Tuning a nanobody against a viral profilin

This site asks a binder to handle grease and charge together, because its helical face mixes aromatic and aliphatic side chains with acidic and basic ones. Covering the nonpolar surface risks burying a charge without a partner. The target is a profilin from unclassified Caudoviricetes, and the binder is a 122-residue nanobody. All structures here were modeled, and every effect on binding is a prediction drawn from them.

Target sequence: MGEDSQEVQSAVEGSKVKGLNTEVTDNLELFSKHFTMKERNGIIMITHNETGKVVKRAKSTTAIHEWVTRAIVVLKEHYV

Starting nanobody: QVQLQESGGGLVQAGGSLRLSCAASGTISKFSEMGWYRQAPGKEREFVATISTRGTTNYADSVKGRFTISRDNAKNTVYLQMNSLKPEDTAVYYCAVLDYDPSRGNGFYEYWGQGTQVTVSS

Backbone model:
Amino acid sequence: MGEDSQEVQSAVEGSKVKGLNTEVTDNLELFSKHFTMKERNGIIMITHNETGKVVKRAKSTTAIHEWVTRAIVVLKEHYV
Amino acid sequence: QVQLQESGGGLVQAGGSLRLSCAASGTISKFSEMGWYRQAPGKEREFVATISTRGTTNYADSVKGRFTISRDNAKNTVYLQMNSLKPEDTAVYYCAVLDYDPSRGNGFYEYWGQGTQVTVSS
């Protein structure tokens, strides 16, 4: 999520500047409302905030990134 | 609790077509994503295509314009129509489901099929 997740805040015709990173920012906000990601002992864990339950564990950042992308699609259909 | 059954794989000549199917047994909520992933020998598994319950699709760049994903929600079945097949498409194709049902505790359930072989000869 490096450079592509940069948030831009501007009062000047904000819809144009806001749109540049808006989908990435909105996706990260939606995910973080419902999940917490932590790493412990080389294992990345994703916790569902509402229940406190761990819903994904993996050592691979690739596997975690894939899971997060899939989860965001599902979350958008449930909450948006 | 959900089991996935893939079918439709096989051997095909380059330029040919195949249609993969994956039927899910059991209950899948209306907040799910079904999709296809593939793994060639010696390579990491890669994303191919996904489709949500509402029909939102995503494709890997390498398959755009050649592959079409669809789903039948009444049958809990996802399809992958593969056209203009290339030898580089040779892989084991896996069906996957991510299902969000908050009425059942934590809500997120991830399911994978056993895979079906697709071989494209030149």

Numbering is sequential along each chain, not by an antibody scheme. In the starting model, binder L98, Y100 and F108 covered a nonpolar patch around target W67, A71 and V74, while binder E33 and E110 paired with target R70. A script chose the substitutions, and each trial was built on and compared with the running best, initially the starting nanobody.

Trial 1. P102L in CDR3 left predicted stability about unchanged. The proline had grazed target H78, and leucine only brushed H48, E50, H78 and Y79, while binder R45 lost its salt bridge to target E66 and binder F108 left target V55. The extra nonpolar surface apparently found nothing to settle into, and proline stayed.

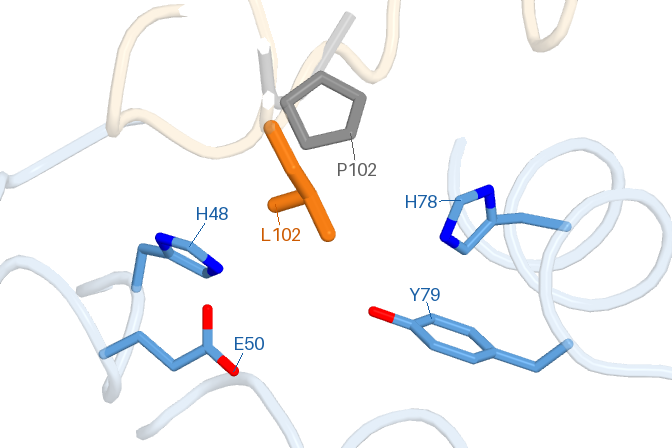
P102L beside target H48, E50, H78 and Y79, with the old side chain gray, the new one orange and target residues blue. Each close-up shows one of several predicted models, with close polar atoms joined by dashes; a bond that most other predictions lack is treated as absent in the text.

Trial 2. N58R in CDR2 was predicted to stabilize the complex. Asparagine had scarcely reached target V73, whereas arginine formed a salt bridge with E66 and lay against T69. Binder R45 gave up E66, but framework Y37 and F47 now engaged it. Binder Y100 also gained target F35 as F108 lost V55. A long, positive side chain seemed to suit this acidic spot, and the variant became the running best.

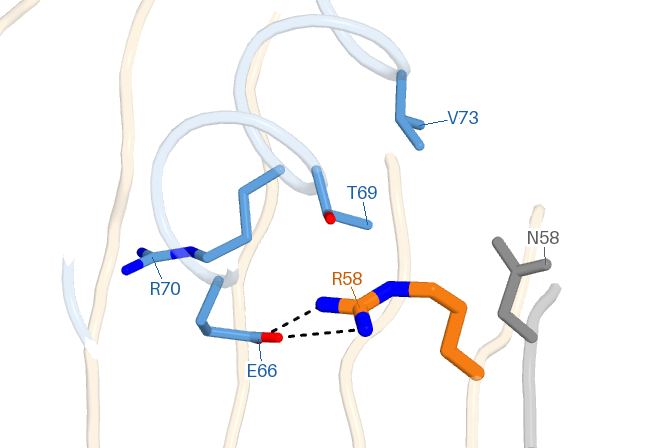
N58R with target E66, T69, R70 and V73.

Trial 3. G105L+N106F+G107Q in CDR3 brought a large predicted loss and was discarded. The backbone of G105 had hydrogen-bonded to target H48 and T51, N106 had engaged H48 and K53, and G107 had skimmed H48. The variant could not be placed reliably. Replacing both glycines may have blocked the loop's shape, though no substitution was isolated.

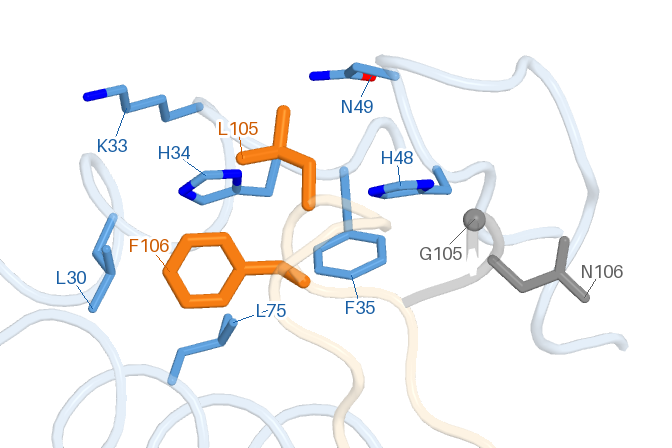
N106F and G105L laid onto the earlier design's pose, near target H34, F35, H48 and L75.

Trial 4. R58M+L98W+Y100S was predicted to destabilize the complex severely, leaving no trustworthy binding mode, and was dropped. Methionine could not keep the salt bridge to target E66. In CDR3, tryptophan added bulk where L98 had fitted against target W67, R70 and A71. Serine removed a ring that had covered target F35, V74, L75, H78 and Y79 and hydrogen-bonded to Y79. Any of these could have been responsible.

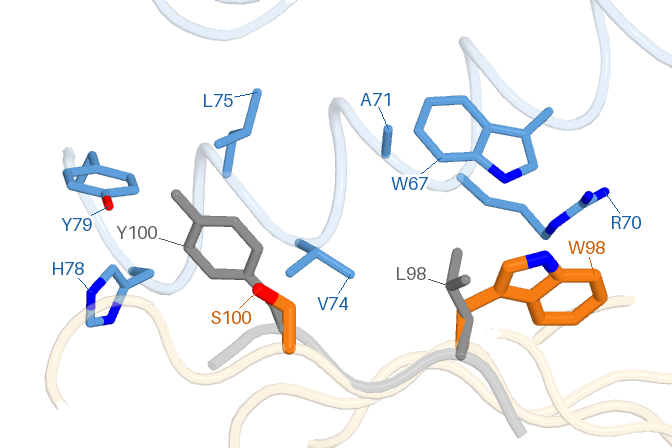
Y100S and L98W with target W67, R70, A71, V74, L75, H78 and Y79.

Trial 5. A large predicted loss followed S52T+R58K+L98I, which was not kept. Binder S52 in CDR2 had hydrogen-bonded to target E77, R58 had paired with E66, and L98 had rested on W67, R70 and A71. Although each replacement preserved the general chemistry, the placement became uncertain. Branching near the backbone or lysine's shorter reach might have mattered, but the trial could not separate them.

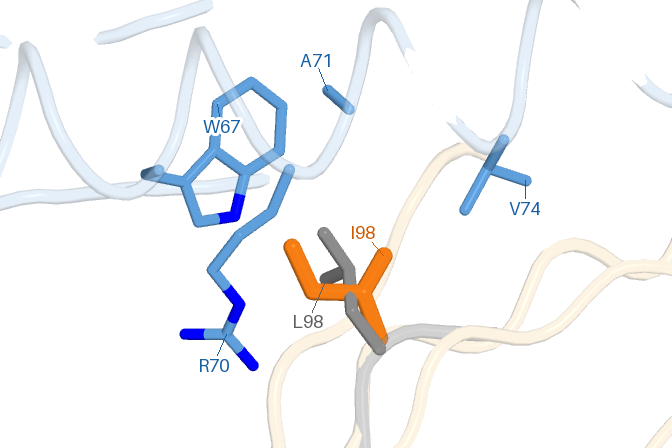
L98I with target W67, R70, A71 and V74.

Trial 6. E33Q+L98F+E110Q was rejected with a heavy predicted loss. E33 in CDR1 had formed a salt bridge with target R70, and E110 in CDR3 with both K56 and R70. Glutamines removed those charges while phenylalanine enlarged the neighboring contact at 98. No dependable pose emerged, so lost charge pairing and crowding both remained plausible causes.

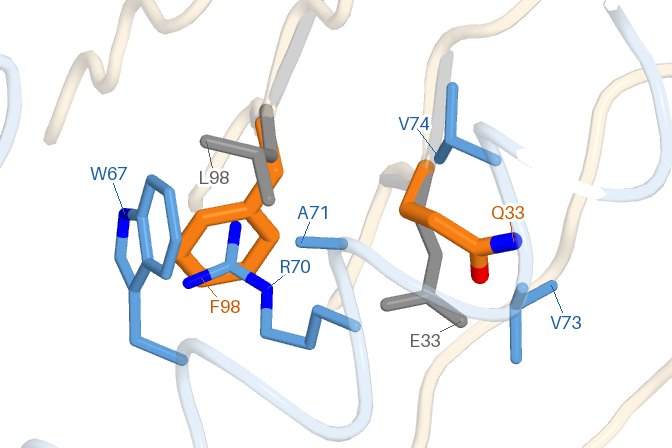
E33Q and L98F laid onto the earlier design's pose, with target W67, R70, A71, V73 and V74.

Trial 7. R58D alone was predicted to destabilize the complex greatly, and arginine was retained. The side chain that had paired with target E66 and lain on T69 became short and negative, and the model found no convincing pose. Since neutral asparagine had been tolerated here, repulsion from E66 probably added to the cost of losing the salt bridge.

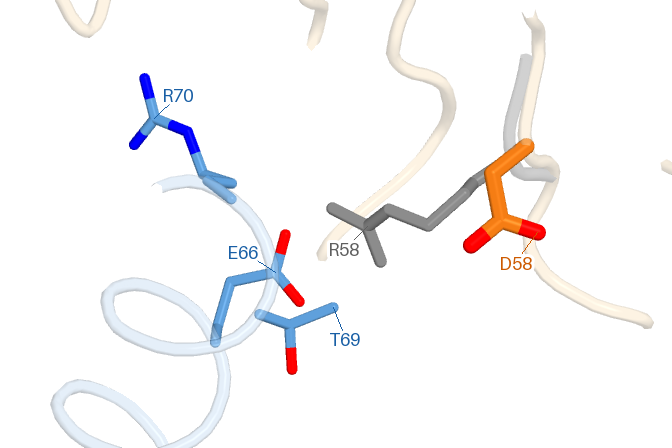
R58D laid onto the earlier design's pose, with target E66, T69 and R70.

Trial 8. T53K+R54Y+R58E, all in CDR2, produced a large predicted loss and was set aside. T53 had lightly touched target E77, while R54 had lain against it and made hydrogen bonds involving the backbone of each residue. The new binding mode was unresolved. An acid facing target E66 was again a likely liability, though the other substitutions could have contributed.

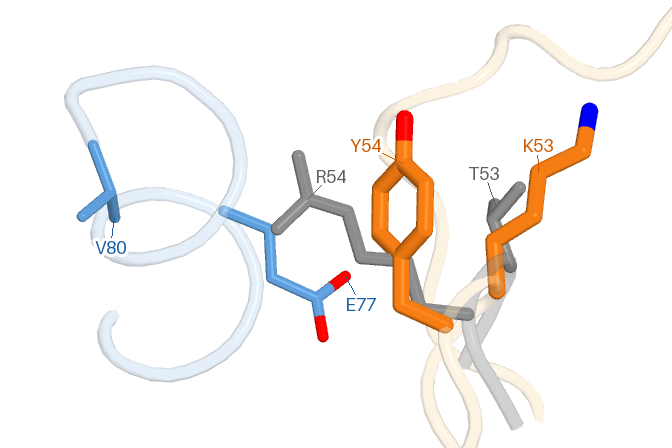
R54Y and T53K with target E77 and V80.

Trial 9. T56N+P102S+G107E gave a predicted loss and was not carried forward. In CDR2, N56 turned a faint contact with target E77 into a hydrogen bond, and in CDR3, E107 formed a salt bridge with target K53. However, S102 loosened the packing proline had by then made on target H78, binder Y100 left F35, and binder G105 lost its backbone bonds to H48 and T51. The new polar contacts apparently did not repay the disturbance to CDR3.

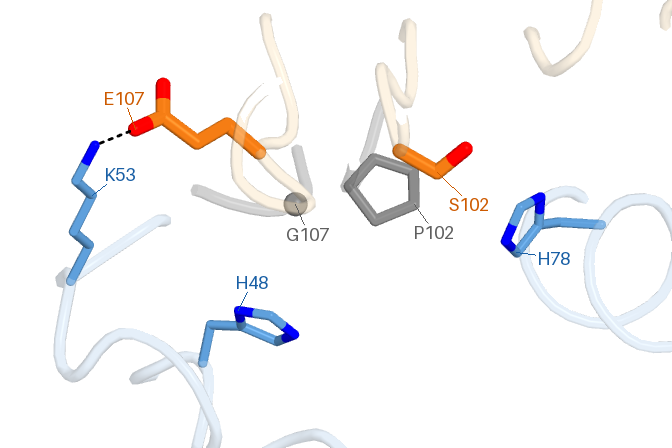
G107E and P102S with target H48, K53 and H78.

Trial 10. I28L+S32N+E33D in CDR1 yielded a predicted gain and became the running best. Position 28 still had no consistent target contact, and 32 still only grazed target V74. The shorter acid at 33 kept both the packing and the salt bridge with target R70, and binder T56 settled onto target V73. A subtle loop adjustment was possible, but no single substitution could be credited.

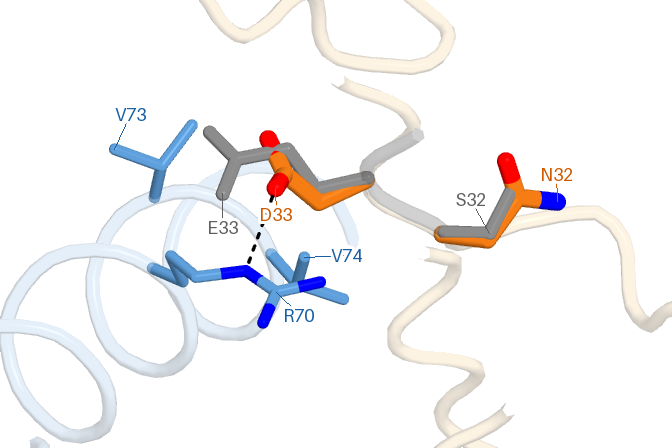
E33D and S32N with target R70, V73 and V74.

Trial 11. Y109L in CDR3 was predicted to stabilize the complex and was carried forward. Neither side chain held a lasting contact with the target. Nearby, binder N106 traded packing on target K53 for a hydrogen bond, and the G105 backbone also bonded to K53. Binder P102 lost its packing on target H78, and R54 its bond to the backbone of E77. The benefit was presumably indirect, perhaps through loop shape.

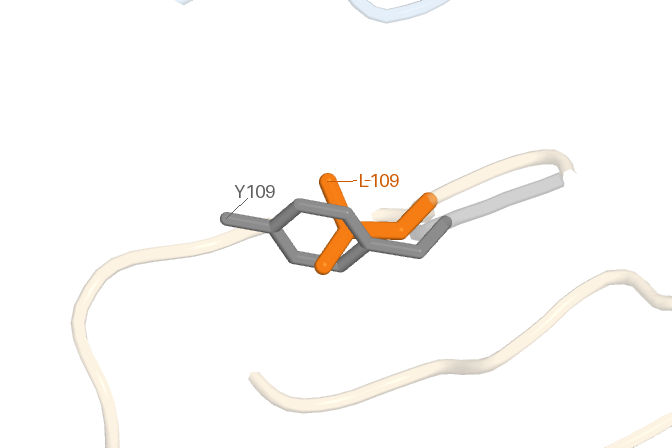
Y109L, with no target residue close enough to be drawn.

Trial 12. F31I in CDR1 came with a predicted loss, so phenylalanine stayed. Isoleucine kept the contacts with target E77 and H78 and added V74, but the arrangement around target R70 changed. Binder D33 swapped packing on it for a backbone hydrogen bond, E110 lost its salt bridge to it, and the positive R58 drew close. That poorer charge balance may have outweighed the added packing.

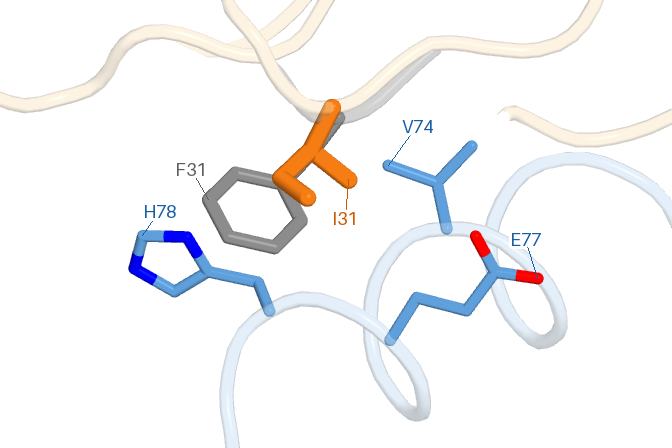
F31I with target V74, E77 and H78.

Trial 13. R54Y, now on its own, was predicted to destabilize the complex sharply and was rejected. Arginine had lain along target E77 and hydrogen-bonded to it through its backbone. Tyrosine instead met target G42 in a shifted pose, and binder G105 lost its bond to target K53. This suggested that R54 helped hold the nanobody in register, even without a salt bridge.

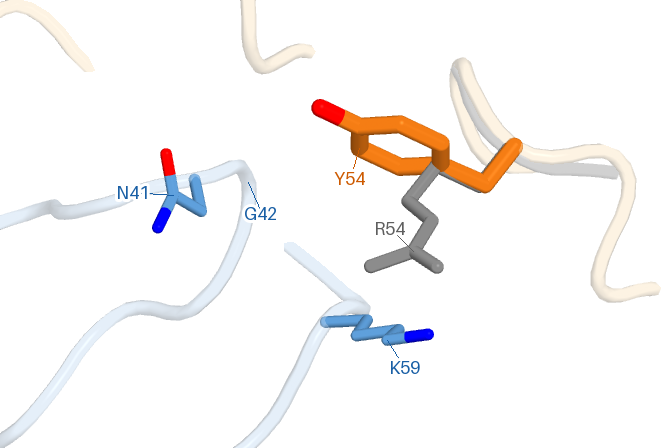
R54Y with the old binder laid onto the new pose, near target N41, G42 and K59.

Trial 14. For V97E in CDR3, the result was a predicted loss, and valine remained. Both side chains only skirted target R70, so the acid gained no salt bridge, although binder P102 packed on target H78 again. The contacts did not explain the loss; an unpaired charge in a normally nonpolar spot was one possibility.

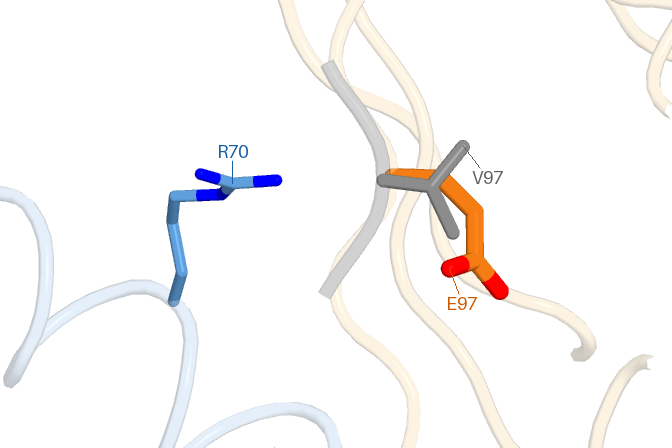
V97E with target R70.

Trial 15. T56S in CDR2 was predicted to be roughly neutral, and the running best stood. Threonine had packed against target V73, whereas serine, lacking the methyl group, only brushed V73 and E77. That packing therefore seemed to contribute little.

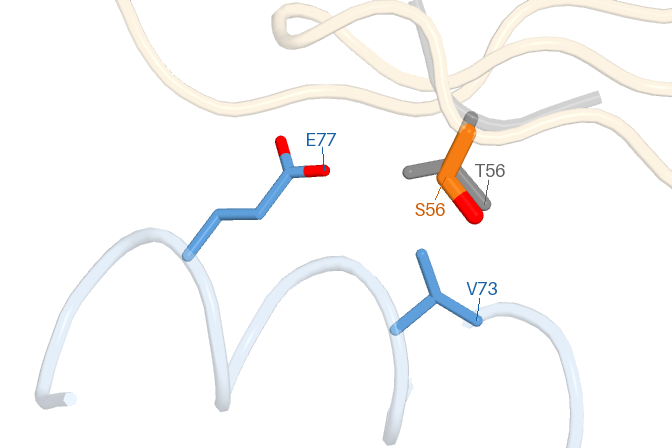
T56S with target V73 and E77.

Trial 16. D33Q+F108R+E110K led to a large predicted loss and was discarded. It removed both acids paired with target R70, one of which had also held K56. It also put a charge where F108 had covered target F35, W67, A71, V74 and L75. The model could not settle on a pose, plausibly because of both repulsion and lost nonpolar packing.

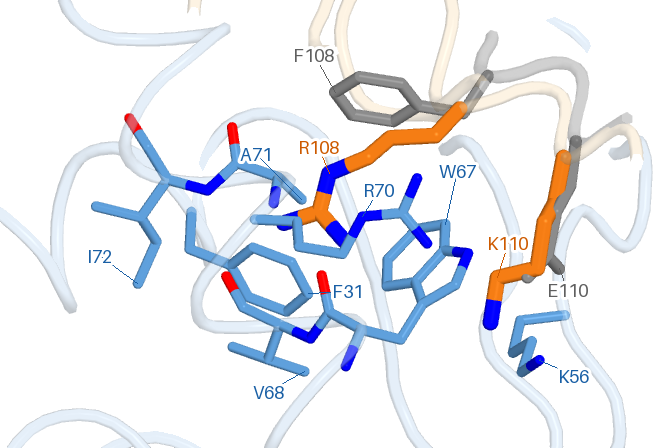
F108R and E110K laid onto the earlier design's pose, with target K56, W67, R70 and A71 among the residues drawn.

The overall best was the design from trial 11, carrying I28L+S32N+E33D+N58R+Y109L. It showed a large predicted gain over the start, with a confidently modeled interface.

Final nanobody: QVQLQESGGGLVQAGGSLRLSCAASGTLSKFNDMGWYRQAPGKEREFVATISTRGTTRYADSVKGRFTISRDNAKNTVYLQMNSLKPEDTAVYYCAVLDYDPSRGNGFLEYWGQGTQVTVSS

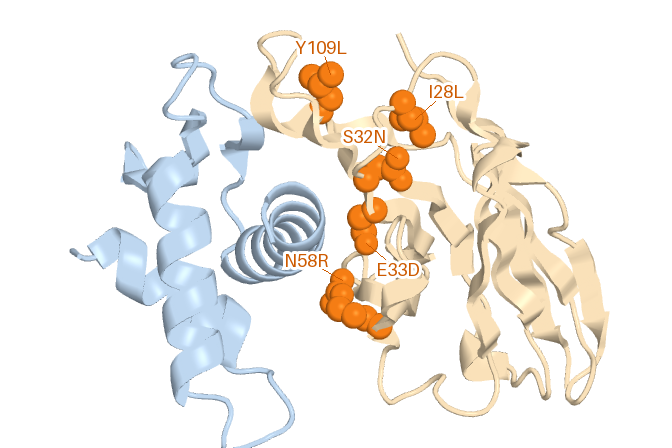
The whole final complex, with the target pale blue, the binder pale orange and side chains that differ from the start as orange spheres.

The predictions favored a nonpolar center ringed by matched charges. Binder L98, Y100 and F108 covered the target patch formed by F35, W67, A71, V74 and L75, while acids at binder 33 and 110 met target R70, with 110 also reaching K56. Apart from the tolerated E33D, changes at these positions came in groups that fared badly, so their individual needs remained inferences. Single substitutions supported arginine at 58 facing target E66, arginine at 54 along E77, phenylalanine at 31 near H78, and leucine at 109 away from the interface. Positions 56 and 102 had some latitude. The predictions argued against an acid at 58 or 97 and tyrosine at 54, and less directly against positive charge near target R70 or replacing the glycines at binder 105 and 107.